Designing a minibinder against the thioesterase THEM4

The target, acyl-coenzyme A thioesterase THEM4 from Chloroflexota: MSRDGAPPPRMCYGCGAENEHGLHMEFRREGDRTVCDFTPVEFTQGYPGRMHGGVVSTMIDEAMGWAVYHSKKWGTTARLAVRYRRPVDLSSRLRVEAWITNERHRLIELRAQVRDESGQLLADSEGTYMLLDPRTASMLSALARHVGREDAPEVVP

The starting design, a 66-residue minibinder: NSNDEDDEAALFILQQYIEIAKNAIEILRRELRKGGGDIEELERLLKQAEEDLREYQEDYEYWANQ

Modelled complex:
Amino acid sequence: MSRDGAPPPRMCYGCGAENEHGLHMEFRREGDRTVCDFTPVEFTQGYPGRMHGGVVSTMIDEAMGWAVYHSKKWGTTARLAVRYRRPVDLSSRLRVEAWITNERHRLIELRAQVRDESGQLLADSEGTYMLLDPRTASMLSALARHVGREDAPEVVP
Amino acid sequence: NSNDEDDEAALFILQQYIEIAKNAIEILRRELRKGGGDIEELERLLKQAEEDLREYQEDYEYWANQ
Repeated sequence: MSRDGAPPPRMCYGCGAENEHGLHMEFRREGDRTVCDFTPVEFTQGYPGRMHGGVVSTMIDEAMGWAVYHSKKWGTTARLAVRYRRPVDLSSRLRVEAWITNERHRLIELRAQVRDESGQLLADSEGTYMLLDPRTASMLSALARHVGREDAPEVVP
Repeated sequence: NSNDEDDEAALFILQQYIEIAKNAIEILRRELRKGGGDIEELERLLKQAEEDLREYQEDYEYWANQ
């Protein structure tokens, strides 16, 4: 079943529907926030029973990217700062939220939070994205079709 | 100092966008010299890539002068 807002990256590690090794995160907009309800899976484990901190950072980065996308923009992560406040138990159901706080000259500033079902803050973050013009993405896609993917320039979010 | 870090990140990312546009321009010019394929589409893509390059270079100069 295709999800609204799902079409872009099929093989994205965070949200790609066709990536068998991915997190398969699904995001929706709630007001000015981008939200994912995520149920951890065993392969996200670091220490037994706990999510790897790198996976926490991946969920946050994905949420920020989707917040940019929900605003009809595209970009790539320029900086990500994560504070890990409490361990994330694999038995927990998580709410991952991200939102834009500022924009200046193609730089988007964002914040994100990861909470459990009780509302306890597990991690939070500040990040920045540098916007890519959608016309550049369209041009690169058209060029790739014309000359083949191996020869085309690549921009990866 | 977060201002310096954002300036550095912006310059790094914009340099990548500039290189991507330059590479696209080189590929497009090569394809046009071959004379095959959809000439009108290739010329449209070249014009777009040249506009993109110009815009990213202007943004690069903005961040470089902060």

The binder lays two helices across the target. The site combines a largely hydrophobic helical face (M139, L140, L143, V147), a patch of strands (T76, A78, L107, M130) and charged residues such as R79, R104, R106 and D133. Below, residues numbered up to 66 are the binder's, and all higher numbers are the target's.

Every structure here is computed, and every effect on binding is judged from those predictions, not measured. Each design is compared with the reference, the best design so far.

Q: Is the target predicted to be bound less tightly after L14W and L28Y?

A: Yes, far less tightly. In the first helix, L14 rests against the target's M130 and L28 against L143. With both aromatics in place, the model finds no reliable binding position. The rings may be too bulky, though we cannot tell which matters more.

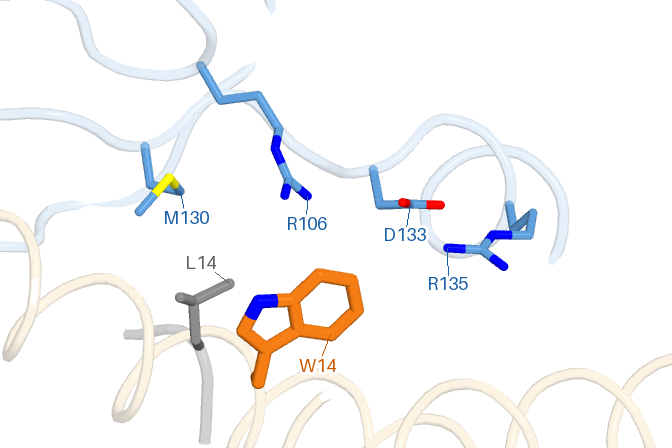
L14W near the target's M130, with the old side chain gray, the new one orange and target residues blue. The close-ups each come from a single predicted structure, whose polar contacts are dashed; the text goes by what most predictions agree on, which may be fewer bonds.

Q: Where does the design with Q48M and Y56A stand in predicted binding?

A: Behind the reference. In the second helix, M48 keeps contact with M139 but leaves R135. Alanine at 56 gives up the tyrosine's hydrogen bonds to T136 and the D133 backbone, probably the greater loss.

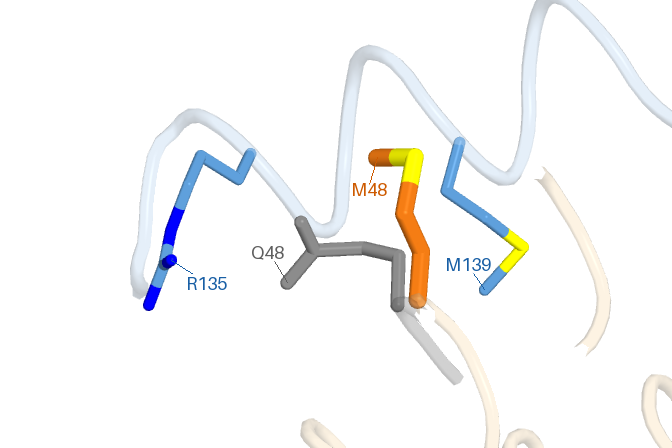
Q48M beside the target's R135 and M139.

Q: Is the computed effect of E51Y and E55M on affinity enhancing, neutral or detrimental?

A: Strongly enhancing, and this becomes the reference. E55, in the second helix, forms salt bridges with R106 and R135 but also sits near the negative D133. M55 makes no lasting contact, and Y51 only grazes D133 and R135. Relief of charge repulsion may help, but the contacts do not clearly explain the gain.

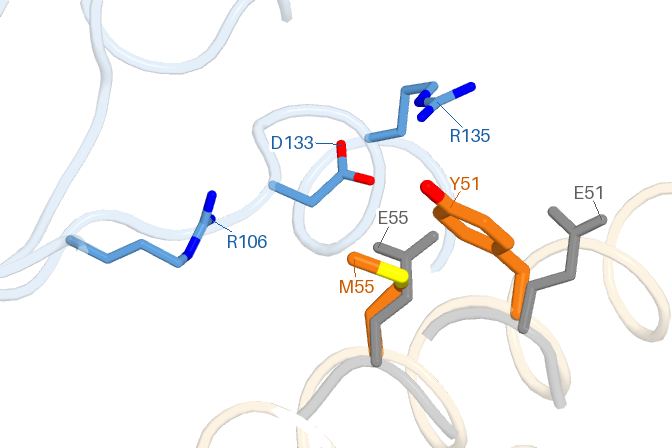
E55M and E51Y near the target's R106, D133 and R135.

Q: Should we expect looser binding after D6N?

A: Yes, looser. D6, early in the first helix, forms a salt bridge with R79 and a hydrogen bond with T128, despite the nearby negative E109. Asparagine loses both and hydrogen-bonds to E109. The binder's E5 picks up R79, apparently without making up the difference.

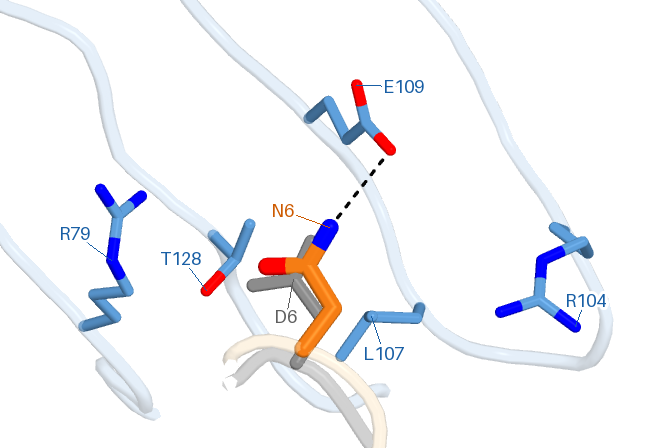
D6N among the target's R79, E109 and T128.

Q: How does the design with E41Y and L45I compare in the predictions?

A: Far behind the reference. Position 41 stays at the fringe near A142, and I45 meets M139 and A142 just as leucine does, so the contacts leave the drop unexplained. Isoleucine branches closer to the backbone and may fit less well.

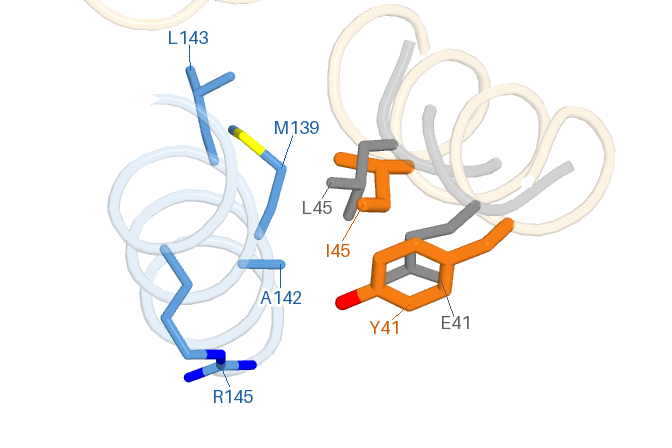
L45I and E41Y near the target's M139, A142 and R145.

Q: How would you classify the modelled effect of D6A with Y56F?

A: Strongly detrimental. Alanine cannot hold R79 or T128. Phenylalanine still lies against T136 but lacks the hydroxyl for hydrogen bonding to it and to the D133 backbone. Both mutations remove polar anchors, and either could dominate.

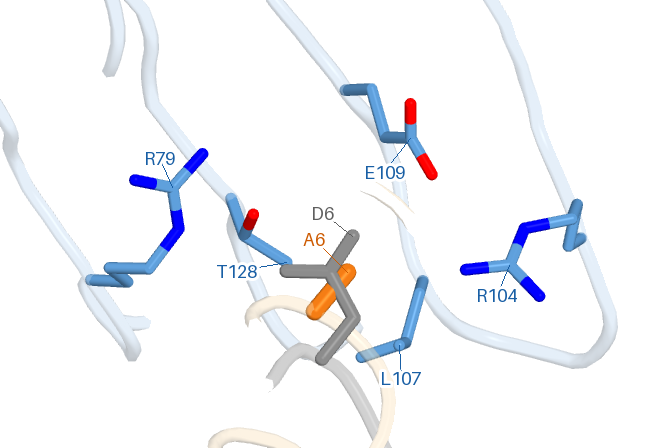
D6A near the target's R79, L107 and T128.

Q: Does N3H loosen the predicted grip on the target?

A: No, it is about equally tight, and the reference stays. Near the binder's N-terminus, histidine turns a glancing contact with R104 into a hydrogen bond. Such an exposed bond probably gains little over bonding to water.

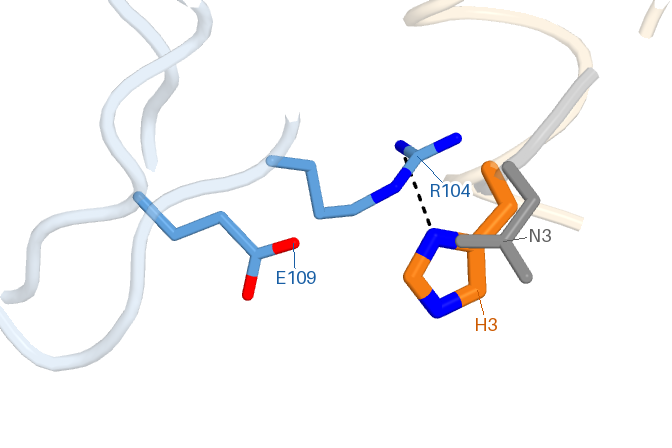
N3H near the target's R104 and E109.

Q: Where do the predictions place D7Y with I13D?

A: Far behind the reference, with no dependable binding arrangement. In the reference, D7 pairs with R104, while I13 nestles against T76, A78 and M130. The mutations remove a partner for the arginine and put a charge at a largely nonpolar patch, both plausibly costly.

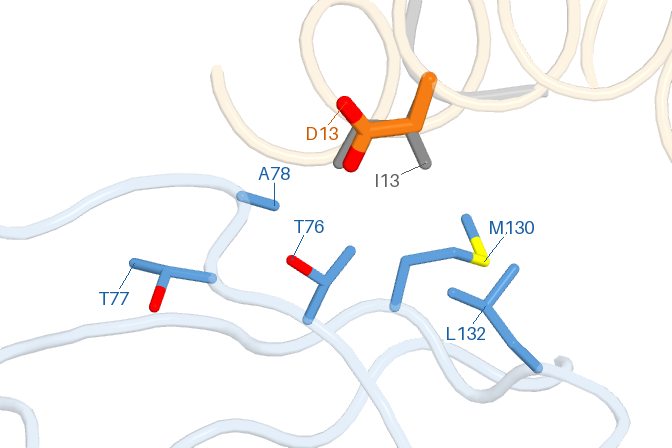
I13D overlaid on the reference pose, near the target's T76, A78 and M130.

Q: Are Y17H and E31L predicted to enhance binding, leave it alone or harm it?

A: They harm it. Y17, midway along the first helix, spans L132 and T136, whereas the smaller histidine keeps only L132. E31 leans on V147, but leucine merely brushes it, so the extra hydrophobicity seems to go unused.

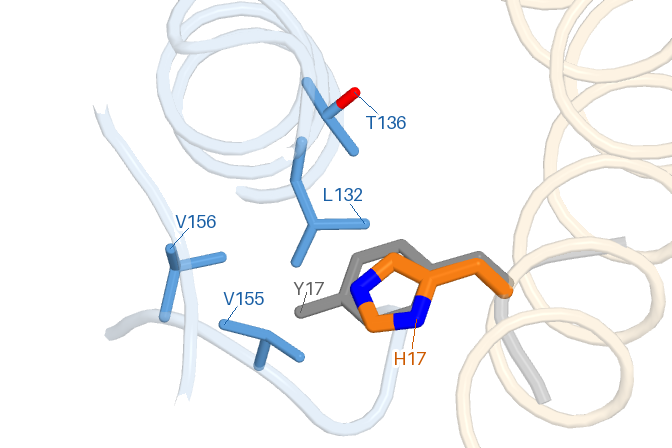
Y17H near the target's L132 and T136.

Q: Will the modelled binding be weaker after D6E?

A: Yes, weaker. Glutamate keeps the charge yet loses the R79 salt bridge and T128 hydrogen bond, while remaining near E109. E5 again takes up R79. This spot appears to need aspartate's length as well as its charge.

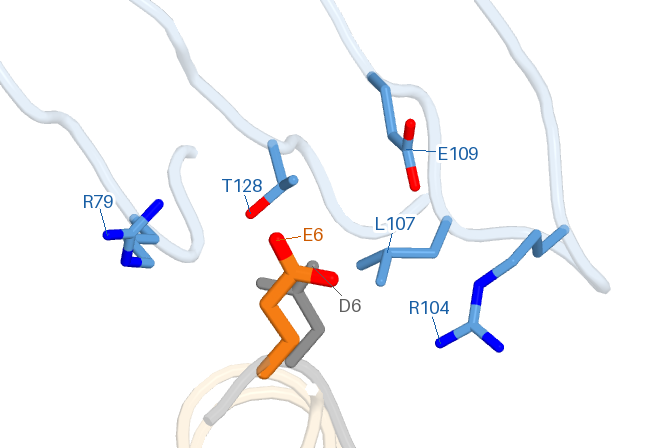
D6E among the target's R79, E109 and T128.

Q: Where does the design with I20W and N23I fall in computed affinity?

A: Far behind the reference. I20 sits against L140, which tryptophan hardly reaches, and I23 loses the asparagine's light touch on P153. Further along the first helix, I27 lets go of L143. The large ring may keep the helix from seating properly.

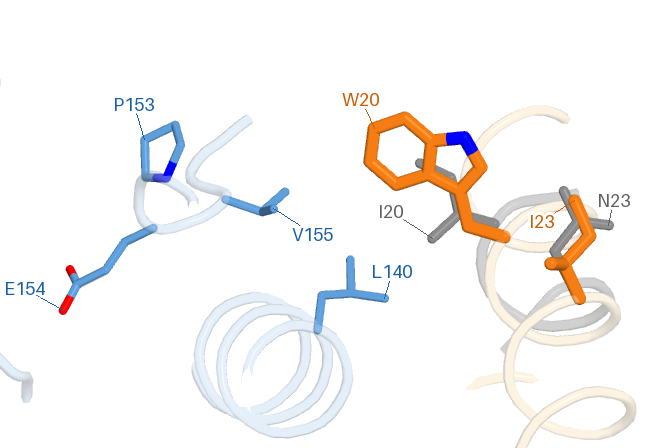
I20W and N23I near the target's L140, P153 and V155.

Q: Enhancing, neutral or detrimental: what is predicted for E31V with L45W?

A: Strongly detrimental. V31 only skims V147. W45 extends its contacts to L143 and H146, but the binder's Q48 and A49 both lose M139. The tryptophan may gain its contacts by wedging its neighbors away.

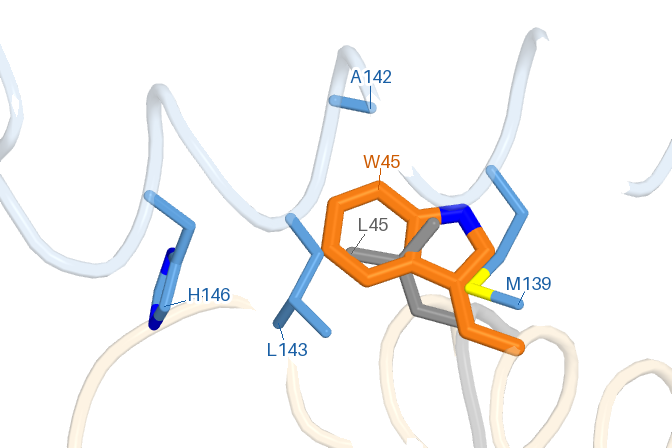
L45W against the target's M139, A142, L143 and H146.

Q: Is the target expected to be held less tightly after L45T?

A: Yes, less tightly. Threonine still meets M139 and A142, and E41 even gains a salt bridge with R145. A smaller, polar side chain probably covers this hydrophobic surface less well than leucine.

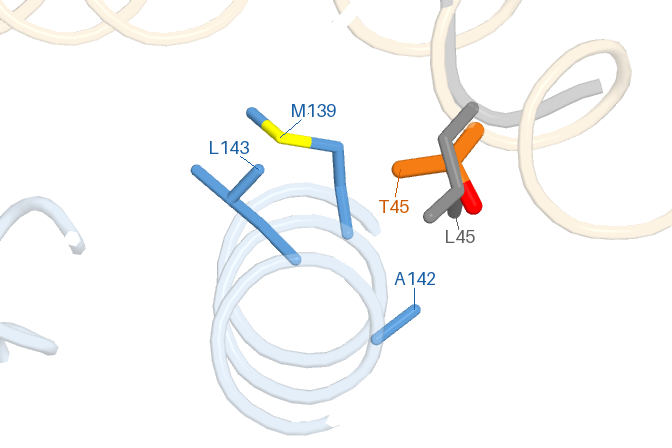
L45T beside the target's M139, A142 and L143.

Q: Where does the A9M design stand in modelled binding?

A: Far behind the reference. Both residues touch A78, so methionine gains no new partner, and over on the second helix Y56 loses its bond to the D133 backbone. A long side chain here may shift the whole binder.

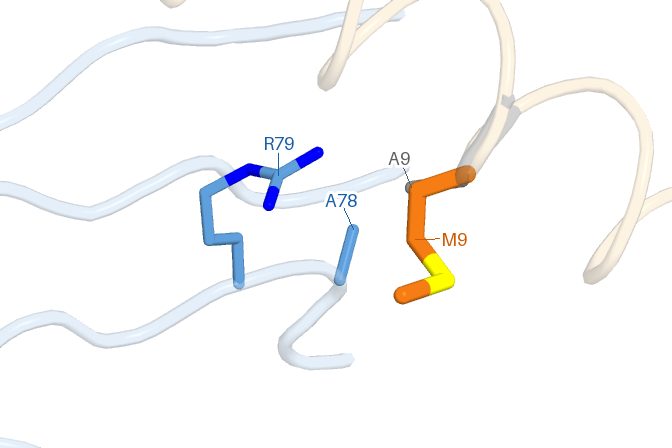
A9M near the target's A78 and R79.

Q: How would you classify the predicted effect of W63F?

A: Enhancing, and it joins the reference. At the end of the second helix, phenylalanine retains H105, L107 and M130, giving up the tryptophan's contact with R104 and its hydrogen bond to the H105 backbone. The backbone of N3 now bonds to R104. The smaller ring may settle more comfortably.

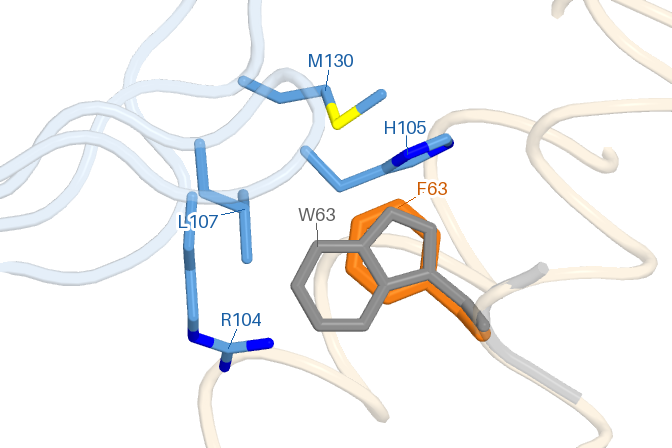
W63F among the target's R104, H105, L107 and M130.

Q: Do D6K and F63I weaken the computed binding?

A: Yes, they do. Lysine forms a salt bridge with E109 but abandons R79 and the T128 hydrogen bond. I63 keeps H105 while losing L107 and M130. Removing the repulsion with E109 is apparently not enough to offset these losses.

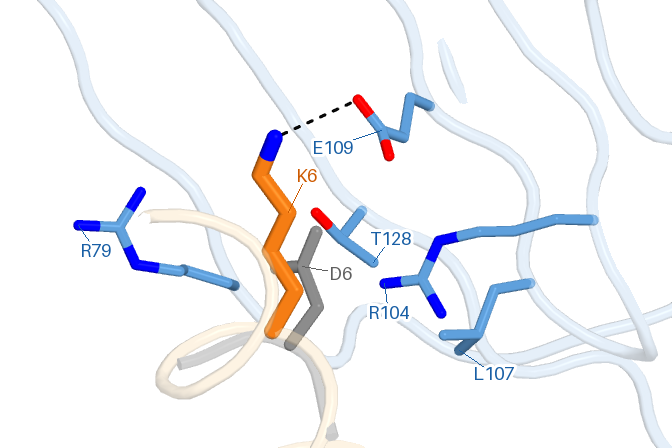
D6K among the target's R79, E109 and T128.

Q: How does the design with L42N and Q48E fare in the predictions?

A: It falls behind the reference. N42 loses the leucine's contact with H146. E48 stays beside R135 without forming a salt bridge, and it leaves M139. Both mutations thin the second helix's cover of the target's helical face, a likely cause.

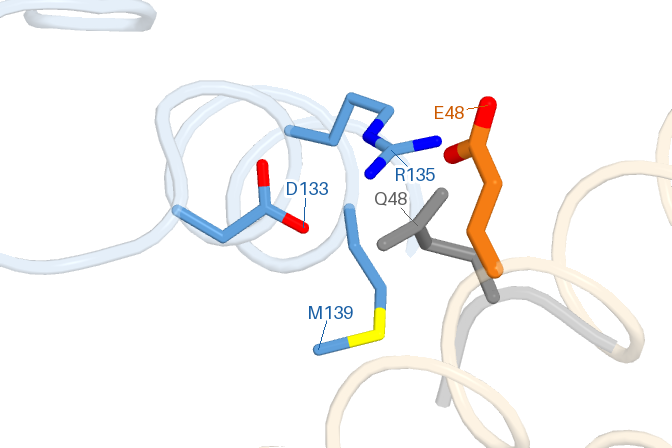
Q48E near the target's D133, R135 and M139.

Q: Is the modelled effect of A9G with I13V enhancing, neutral or detrimental?

A: Enhancing, and both are carried forward. G9 hardly meets A78, while V13 keeps T76, A78 and M130. Y17 now hydrogen-bonds to T76 and the M130 backbone, and E5 pairs with R79, although N3 loses R104 and D6 loses its bond to T128. Together, the smaller residues may let the first helix sit closer.

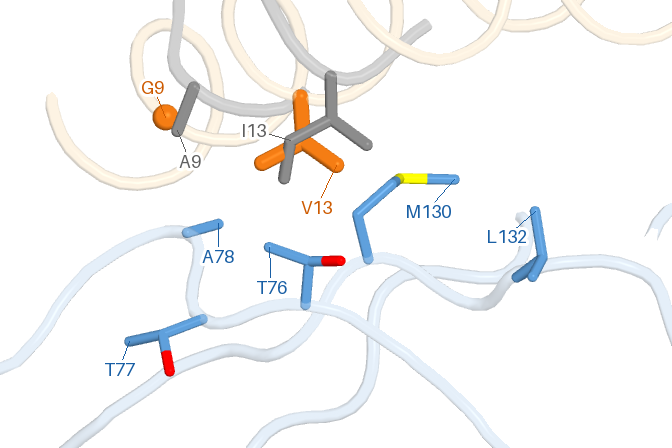
I13V and A9G near the target's T76, A78 and M130.

Q: Is binding predicted to be less tight after I20M and Y62W?

A: No, about equally tight, so neither is kept. M20 touches L140 and V155 as isoleucine does, and W62 rests against H105 as tyrosine does. Similar chemistry meets the same partners.

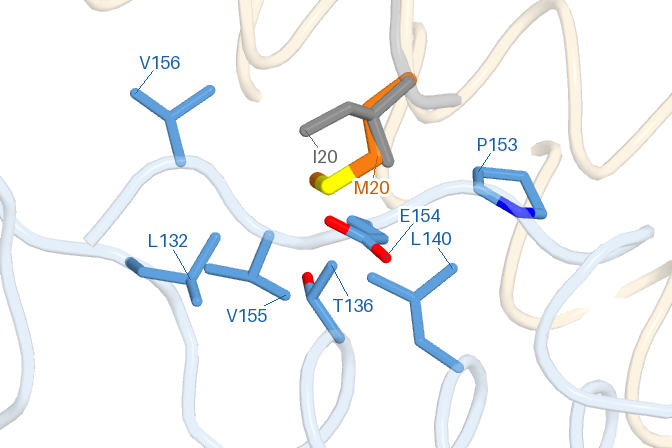
I20M near the target's L140 and V155.

The best design carries A9G, I13V, E51Y, E55M and W63F. It is predicted to bind far better than the starting design, with a confidently modelled interface.

Its sequence: NSNDEDDEGALFVLQQYIEIAKNAIEILRRELRKGGGDIEELERLLKQAEYDLRMYQEDYEYFANQ

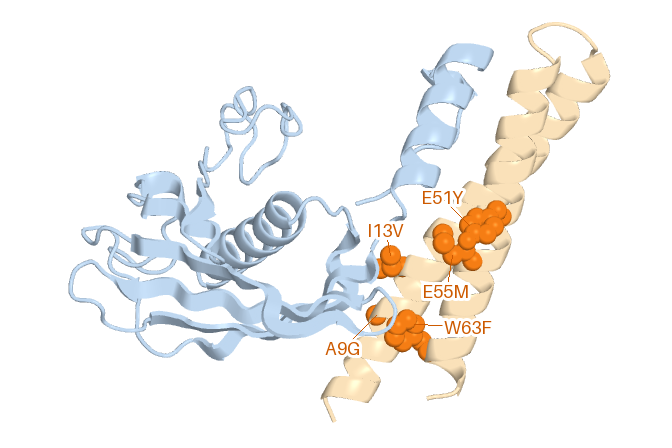
The final complex, with the target pale blue, the binder pale orange and the changed side chains as orange spheres.

So what does this target want? Against its strands, the predictions favor a small residue at binder position 9, a compact hydrophobic one at 13, and phenylalanine at 63 to reach L107 and M130. They favor aspartate at 6, facing R79, over every replacement tried. Tyrosines at 17 and 56 offer both ring contacts and hydrogen bonds, while D7 and D59 pair with the target's R104 and R106.

Along the target's helical face, the predictions favor moderately sized hydrophobic residues: isoleucine or methionine at 20, and leucines at 28, 42 and 45. Near D133, they prefer uncharged Y51 and M55, tested only together, to a pair of glutamates.

They argue against a long side chain at 9 or a polar one at 45 and, less certainly because the mutations came in pairs, against large aromatics at 14, 20, 28 and 45, a charge at 13, or losing the hydroxyl at 56. In these models, a close fit appears to matter more than added bulk.